# A minibinder on the helix and strand edge of an M48 peptidase domain

The surface covered here is a helix, an adjacent strand and nearby loops of a peptidase M48 domain-containing protein from Burkholderiales. The binder has 63 residues and lays a four-stranded sheet across this patch. Structures and effects on binding are all a model's predictions, presumably reasonable but never measured.

Target, possibly one domain of the protein: MLALVVSGVTGAANADSRFSEREMRWIGAASPVIAYAQQQGLPLDVVVQPQPAPGLAPVAMAHVDGRCQLVFSMRGNPLADETEQNIPPSLFVPIVEAVAAHEMAHCWRKVQGAWSAMPPGIPDDTNDDIPDPAVRARWQAMREIRREEGFADLVGLAWALNRHPAQYAQVHAWFTHERSDPPMEGSHHDTRAWIRLAEPGAFAPGDTPFEQVLPMWVAGLAGGR

Starting binder: MKVYPYLVHIKNGEMKVYPINTDDLDKARDFVKRYAELNAKDDDKIIFLVFDYDDGSFLEYID

Backbone model:
Amino acid sequence: MLALVVSGVTGAANADSRFSEREMRWIGAASPVIAYAQQQGLPLDVVVQPQPAPGLAPVAMAHVDGRCQLVFSMRGNPLADETEQNIPPSLFVPIVEAVAAHEMAHCWRKVQGAWSAMPPGIPDDTNDDIPDPAVRARWQAMREIRREEGFADLVGLAWALNRHPAQYAQVHAWFTHERSDPPMEGSHHDTRAWIRLAEPGAFAPGDTPFEQVLPMWVAGLAGGR
Amino acid sequence: MKVYPYLVHIKNGEMKVYPINTDDLDKARDFVKRYAELNAKDDDKIIFLVFDYDDGSFLEYID
Repeated sequence: MLALVVSGVTGAANADSRFSEREMRWIGAASPVIAYAQQQGLPLDVVVQPQPAPGLAPVAMAHVDGRCQLVFSMRGNPLADETEQNIPPSLFVPIVEAVAAHEMAHCWRKVQGAWSAMPPGIPDDTNDDIPDPAVRARWQAMREIRREEGFADLVGLAWALNRHPAQYAQVHAWFTHERSDPPMEGSHHDTRAWIRLAEPGAFAPGDTPFEQVLPMWVAGLAGGR
Repeated sequence: MKVYPYLVHIKNGEMKVYPINTDDLDKARDFVKRYAELNAKDDDKIIFLVFDYDDGSFLEYID
């Protein structure tokens, strides 16, 4: 009667072209941070770039029309390959959470209207000791970004401590290593002054990682950074 | 079963990822089906993407 049993062979769906396996692992691991940002009412959108330009950061925060975008730029990106290779597999989840929390901190700073602003009592240092005005302006611009990166690294570390206290020492060591060889002293990601302060008992009490890091961030600012 | 559910809307080559405001898998699945019925037009694609609440591991991918 039924000679046409071949119809059972068409069962496998091919869904491979929409997300890479790496994109799914990174979004999955970042999910607690994404959910927290929603709970806090941060205007954060999530975007995947299916064909990112080479050399884009694998995870970044963009600010567009009063909203933040957490942008994943993974496919065909050698920097994403290198970044993941530098993450010990046993630390993948806590490090990806910390990286996503770092980007969430940028969103929080922007939304608060605090981007590049210093807390009260921190002098606006123009560094008049540098005689060439163009060099001075570049140094000041690097310092402003470095200070924001310092805040964001501290938020990433506070997040890791809150979520993964048993792995915190290893996550802190990873951040220390990632920041240990900046392209130049005082470059944008030279946050060593803040990472050195981030021992487990050094974080302030607070309901949010933003509150928990603020005194430590101020301490690094007051230390000339 | 608690989850991190996402609705992914692909339009004009952009992949927008929307967290769904529930941790209930069945409710999230129903939301995506209704969203697709109302909004999947032209060449748009709608994907349901689900991760485990406890460890972020991948659970479900429906397009």

The target's helix presents M24, I27, G28, S31, P32, I34, A35 and Q38, its strand V46 to V48, and its loops R18, F19 and P50. Each mutant is made from and compared with the incumbent, the best design so far. All mutations are in the binder.

## The edge strand and the last strand

The K16Q/V17I/F51H mutant is predicted to lose much of its affinity. I17 keeps the backbone pairing with target V46, but Q16 only grazes target V47, and H51 trades packing on target M24 and I27 for a hydrogen bond to the G28 backbone. The binder shifts and M15 unpairs from target V48, so the cost may lie in both packing and strand pairing.

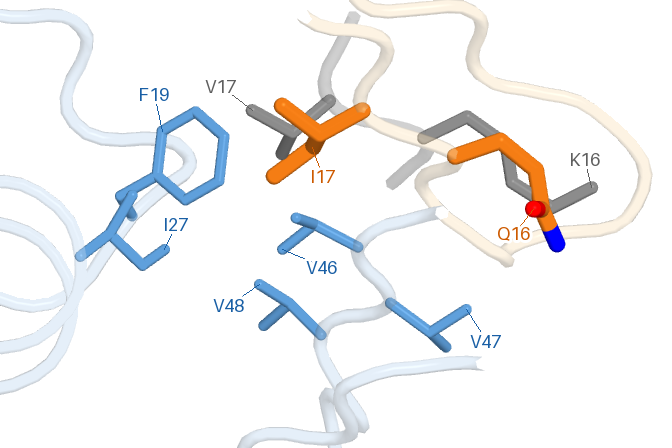
V17I and K16Q near target F19, V46 and V47, with old side chains gray, new ones orange and target residues blue. Dashes in these pictures mark polar contacts in a single prediction; the discussion ignores those that don't recur across predictions.

Per the model, Y61F with D63E probably lowers affinity sharply. E63 preserves the salt bridge to target R18. However, Y61 rests on target R18, F19 and M24, whereas F61 merely brushes R18, and that lost packing is the likelier cause.

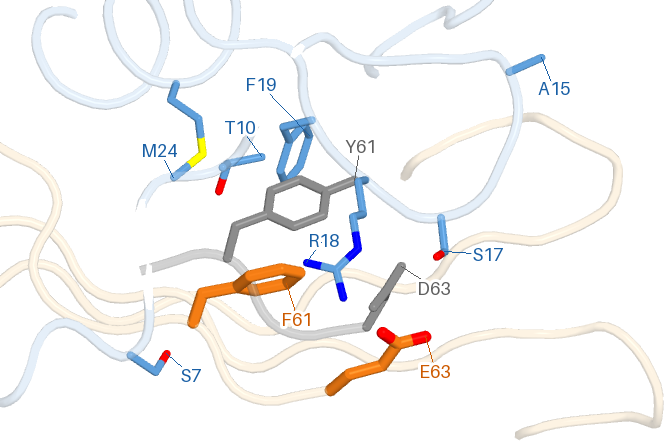
Y61F and D63E near target R18, F19 and M24.

The V17L/D42P/I47L mutant is expected to associate more readily than the incumbent, and takes its place. L17 keeps the pairing with target V46 and extends to F19 and I27, plausibly filling hydrophobic space that valine leaves open. L47 picks up target R18, while P42 makes no lasting contact. As the binder resettles, Y53 hydrogen-bonds to the target's G28 backbone, L59 reaches F19, and F58 and Y61 leave M24. All three mutations carry forward, with the credit shared.

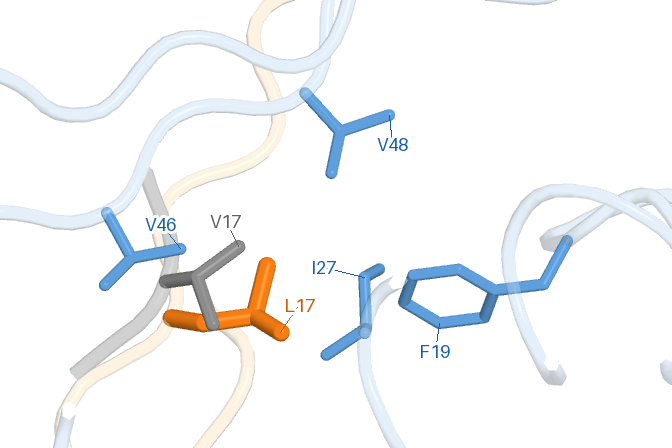
V17L among target F19, I27, V46 and V48.

## The face against the helix

With Y6F and L49I engineered in, the target is predicted to find a far looser partner. F6 still lies on target S31 and reaches I34, but has no hydroxyl for the hydrogen bond to S31. I49 holds target F19 and gives up M24, perhaps because isoleucine branches too near the backbone. Either loss could matter.

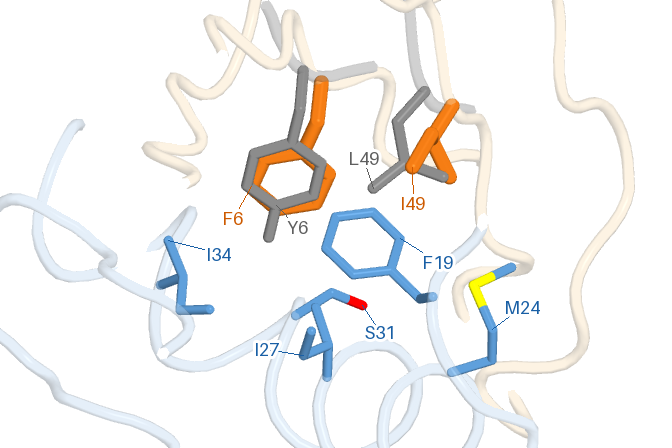
Y6F and L49I near target F19, M24, S31 and I34.

For K16A/L49Y, the modelled interface binds much worse. Position 16 has little contact to lose, and Y49 retains target F19 and M24 while adding a hydrogen bond to the F19 backbone. These contacts do not explain the result, although the larger ring may drive the accompanying shift, which pulls L47 off target R18.

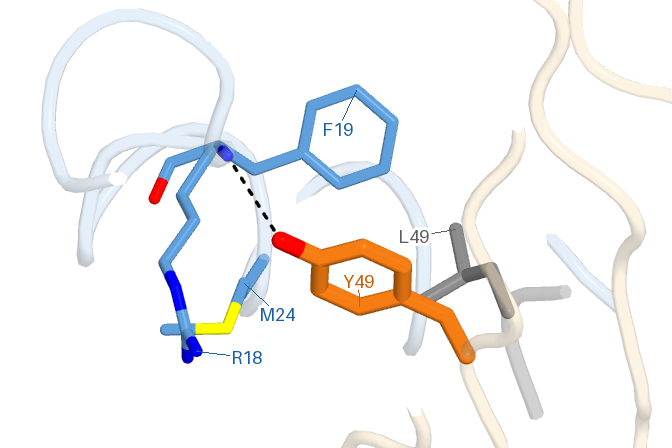
L49Y beside target R18, F19 and M24.

The Y4F/Y6F/P19E mutant suffers a large predicted loss of affinity, and the model cannot place it reliably. In the incumbent, Y4 covers target S31, P32 and A35, Y6 bonds to S31, and binder P19 sits on I34 and Q38. Removing both hydroxyls and putting a charge beside target I34 may disturb this whole stretch.

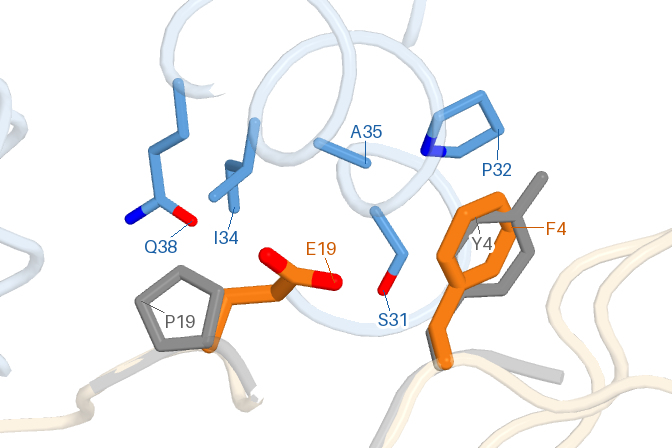
Y4F and P19E along target S31, P32, I34, A35 and Q38.

Y6M/V8A/Y61R probably weakens binding greatly, according to the model. M6 packs on the helix but cannot keep the hydrogen bond to target S31, and A8 falls short of target F19. R61 abandons the contact Y61 now makes with target R18, as might be expected of like charges. New hydrogen bonds from Y53 to target R163 in the shifted complex apparently do not compensate.

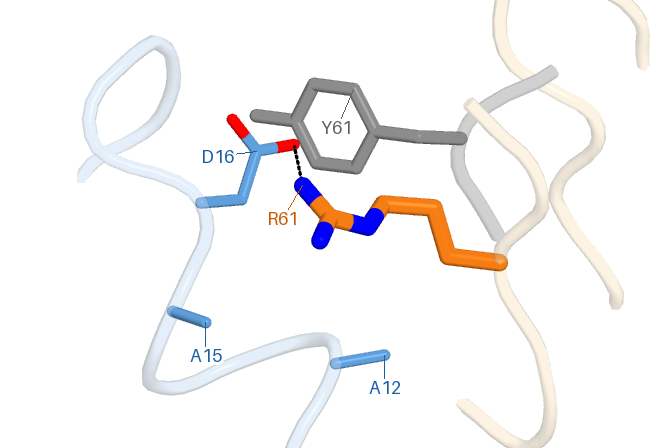
Y61R near target A12, A15 and D16, with the old binder laid onto the new pose.

The target is computed to associate far less readily with Y4L/L49A/D63V than with the incumbent. L4 exchanges target P32 for I34, and position 63, now away from the target, stays away. A49 loses both target F19 and M24. This probably leaves a hydrophobic gap, even though F51 comes into contact with F19.

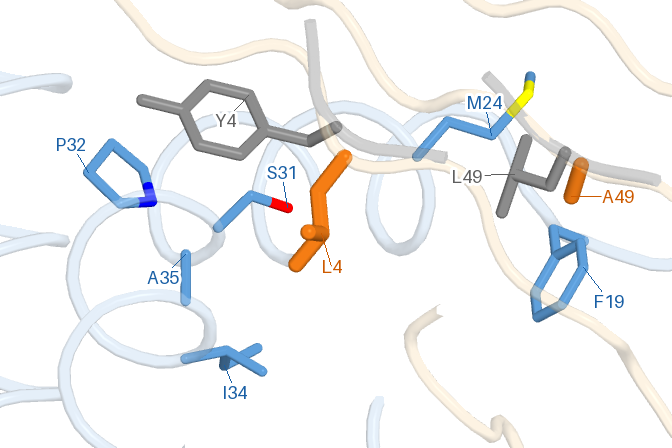
Y4L and L49A near target F19, M24, S31, P32 and A35.

Introducing Y6L, K16L and L17W should, by the model, make a much looser partner, with no trustworthy docking. Leucine cannot reproduce the hydrogen bond from Y6 to target S31, and tryptophan may be too bulky for the space L17 occupies among target F19, I27 and V46.

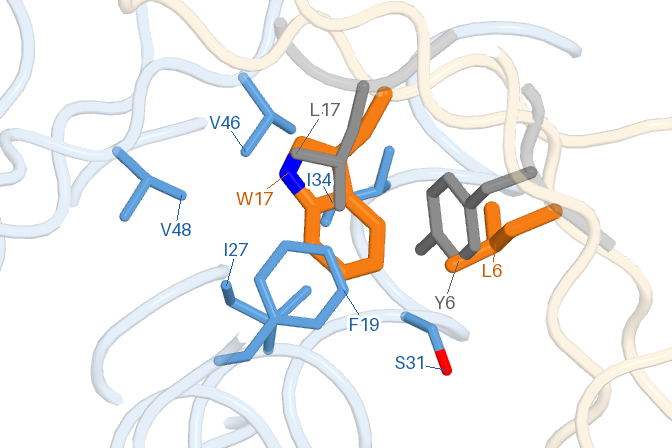
L17W and Y6L near target F19, I27, S31 and V46.

## Around the target's F19

The V8I/Y61F interface is predicted to bind far worse. I8 touches target F19 just as valine does. F61 stays on target R18 without the tyrosine's hydrogen bond and swaps A15 for N14 as the binder shifts. Phenylalanine here has again accompanied a large loss, but the first came without any such bond to break, so the contacts explain this only partly.

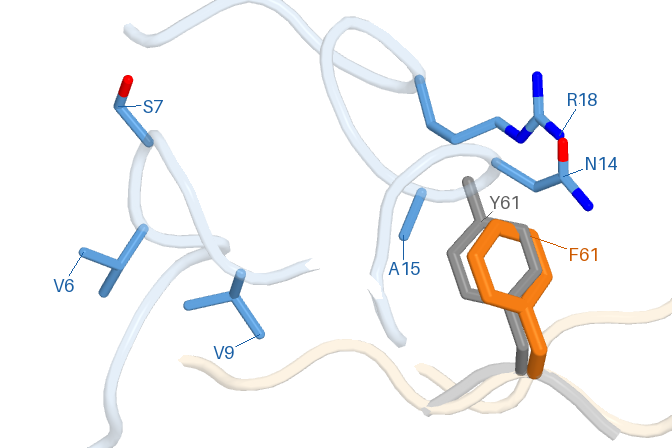
Y61F near target N14, A15 and R18.

The Y6S/F58I/Y61K mutant loses heavily in computed affinity, and its position on the target is uncertain. Serine keeps a hydroxyl but probably lacks the reach and packing of Y6 at target S31, while K61 would bring positive charge toward target R18. F58 has no stable contact to forfeit.

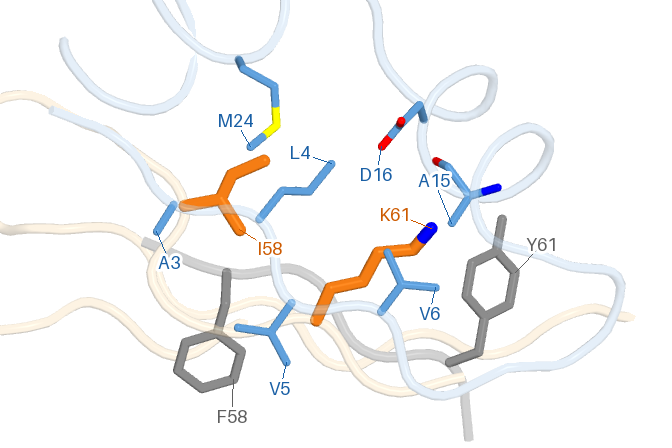
Y61K and F58I near target A15, D16 and M24, with the mutant laid onto the earlier design's pose.

Per the model, M15Q/K16R/L17E probably cuts affinity severely, and no dependable complex emerges. In the incumbent, M15 and L17 pair with the target's strand and pack against its F19, I27, V46, V48 and P50. Glutamine and glutamate could offer the same backbone bonds, but burying their polar ends here is likely to be costly.

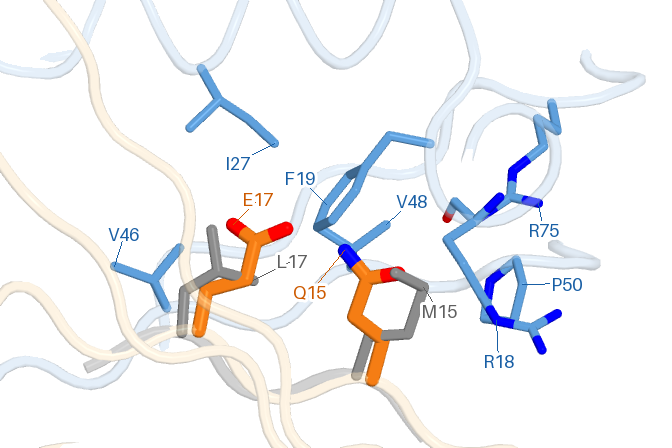
M15Q and L17E near target F19, I27, V46, V48 and P50, with the mutant laid onto the earlier design's pose.

Y4F/L49Q/F58L is expected to associate much less readily than the incumbent. F4 preserves the tyrosine's helix contacts, and L58 gains target M24. Q49 loses M24 and sets an amide against target F19, which makes it the likeliest liability, though the whole binder also moves.

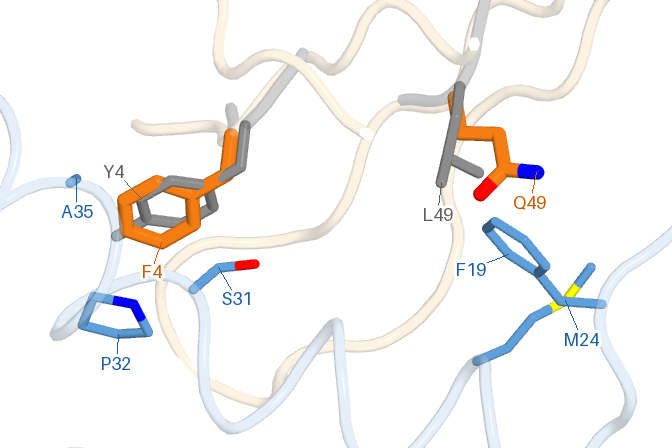
Y4F and L49Q near target F19, M24, S31, P32 and A35.

Given Y6H and V8E, the target is predicted to find a far looser partner, one the model cannot dock with confidence. Histidine is shorter than the tyrosine that bonds to target S31, and glutamate puts a charge where valine meets target F19. Both are plausible mismatches.

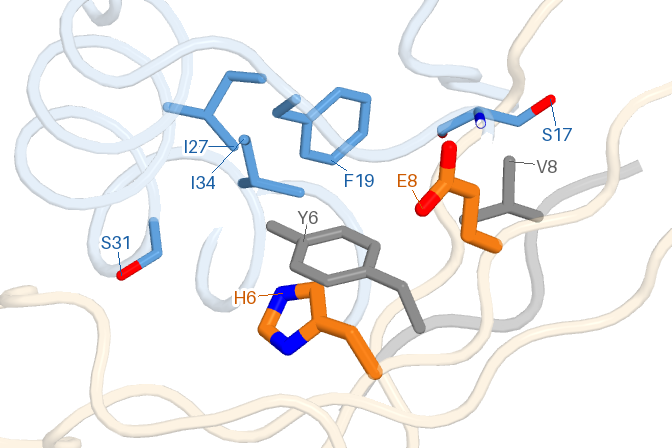
Y6H and V8E near target F19, I27, S31 and I34.

## The rim at the target's R18 and M24

For M15I/E37K/K45E, the modelled interface binds better, and this mutant becomes the incumbent. I15 keeps methionine's packing on target F19, V48 and P50 and its backbone pairing with V48, while K37 stays clear of the target. The clearest change is at 45, where a lysine close to target R18 becomes a glutamate that forms a salt bridge with it. Turning repulsion into attraction probably helps, though no mutant isolates it. In the adjusted pose, I10 packs on target R18 as L47 and Y61 release it, and Y6 gains target I34.

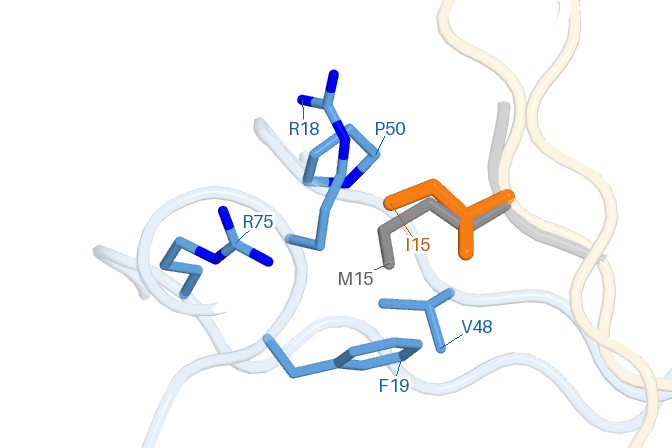
M15I among target F19, V48 and P50.

The E45Q/L59W mutant loses predicted affinity. Q45 still hydrogen-bonds to target R18, but a neutral amide cannot form the salt bridge. W59 also leaves target A15 and F19 for A12, so lost charge pairing and lost packing may both contribute.

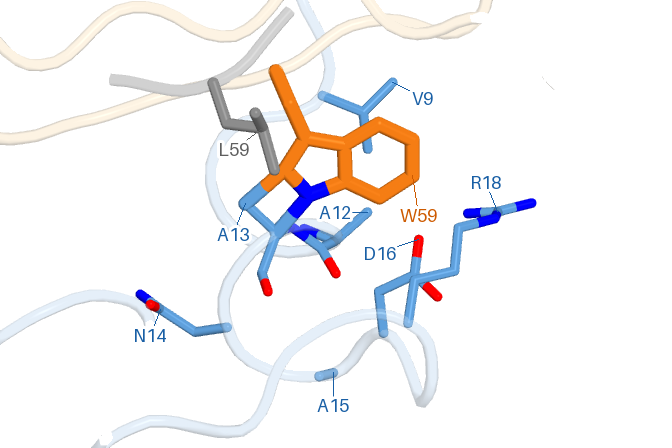
L59W near target A12, A15 and R18.

According to the model, L17V/E45D/F51I probably lowers affinity steeply. V17 gives up target I27, D45 loses the salt bridge to target R18, and I51 keeps target G28 but not M24 or I27. Each side chain is smaller than its predecessor, suggesting that the right polarity is insufficient without reach.

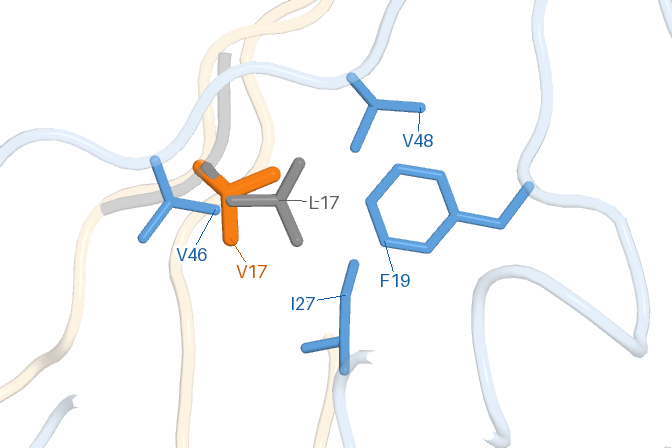
L17V among target F19, I27, V46 and V48.

The Y53M/S57P mutant is computed to associate more readily than the incumbent, and replaces it. M53 gives up the tyrosine's hydrogen bond to the target's G28 backbone and packs on P32. P57 meets target M24, where serine has no lasting contact, and L49 regains target F19. Added nonpolar contact plausibly outweighs the hydrogen bond, which is evidently dispensable here even though several weaker mutants also lose it.

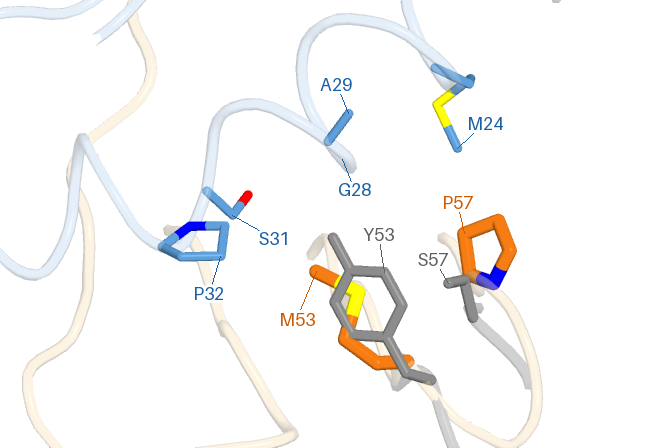
Y53M and S57P along target M24, G28 and P32.

## The interface as a whole

This last incumbent is the best design overall, with a confidently modelled interface and far stronger predicted binding than the start. It carries M15I, V17L, E37K, D42P, K45E, I47L, Y53M and S57P.

Final binder: MKVYPYLVHIKNGEIKLYPINTDDLDKARDFVKRYAKLNAKPDDEILFLVFDMDDGPFLEYID

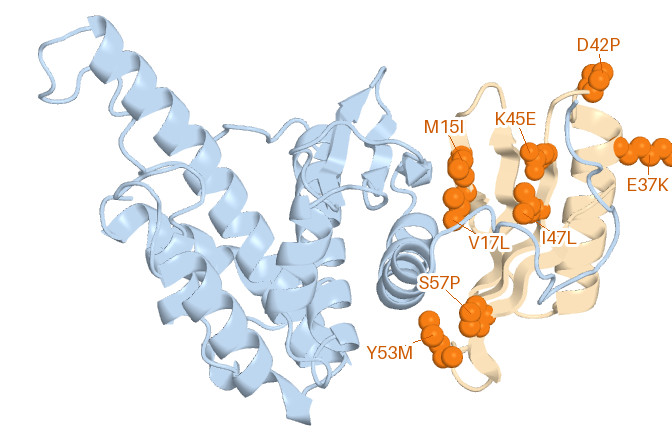
The final complex, with the target pale blue, the binder pale orange and side chains that differ from the start as orange spheres.

Because the mutations come in groups, each preference is an inference. The predictions favor a binder that pairs its edge strand with target V46 and V48 and surrounds target F19 with aliphatic side chains: V8, I15, L17, L49 and L59. Leucine fares best at 17, where it also reaches target I27, and at 49, where it spans F19 and M24.

Along the helix they favor the rings of Y4, Y6 and F51, with the Y6 hydroxyl bonded to target S31, flanked by nonpolar P19, M53 and P57. Beside target R18 they favor glutamate at 45, for both charge and length, and tyrosine at 61. They disfavor positive charge near R18, polar side chains on the patch around F19, smaller residues at 49 and 51, and bulky aromatics at 17, 49 and 59.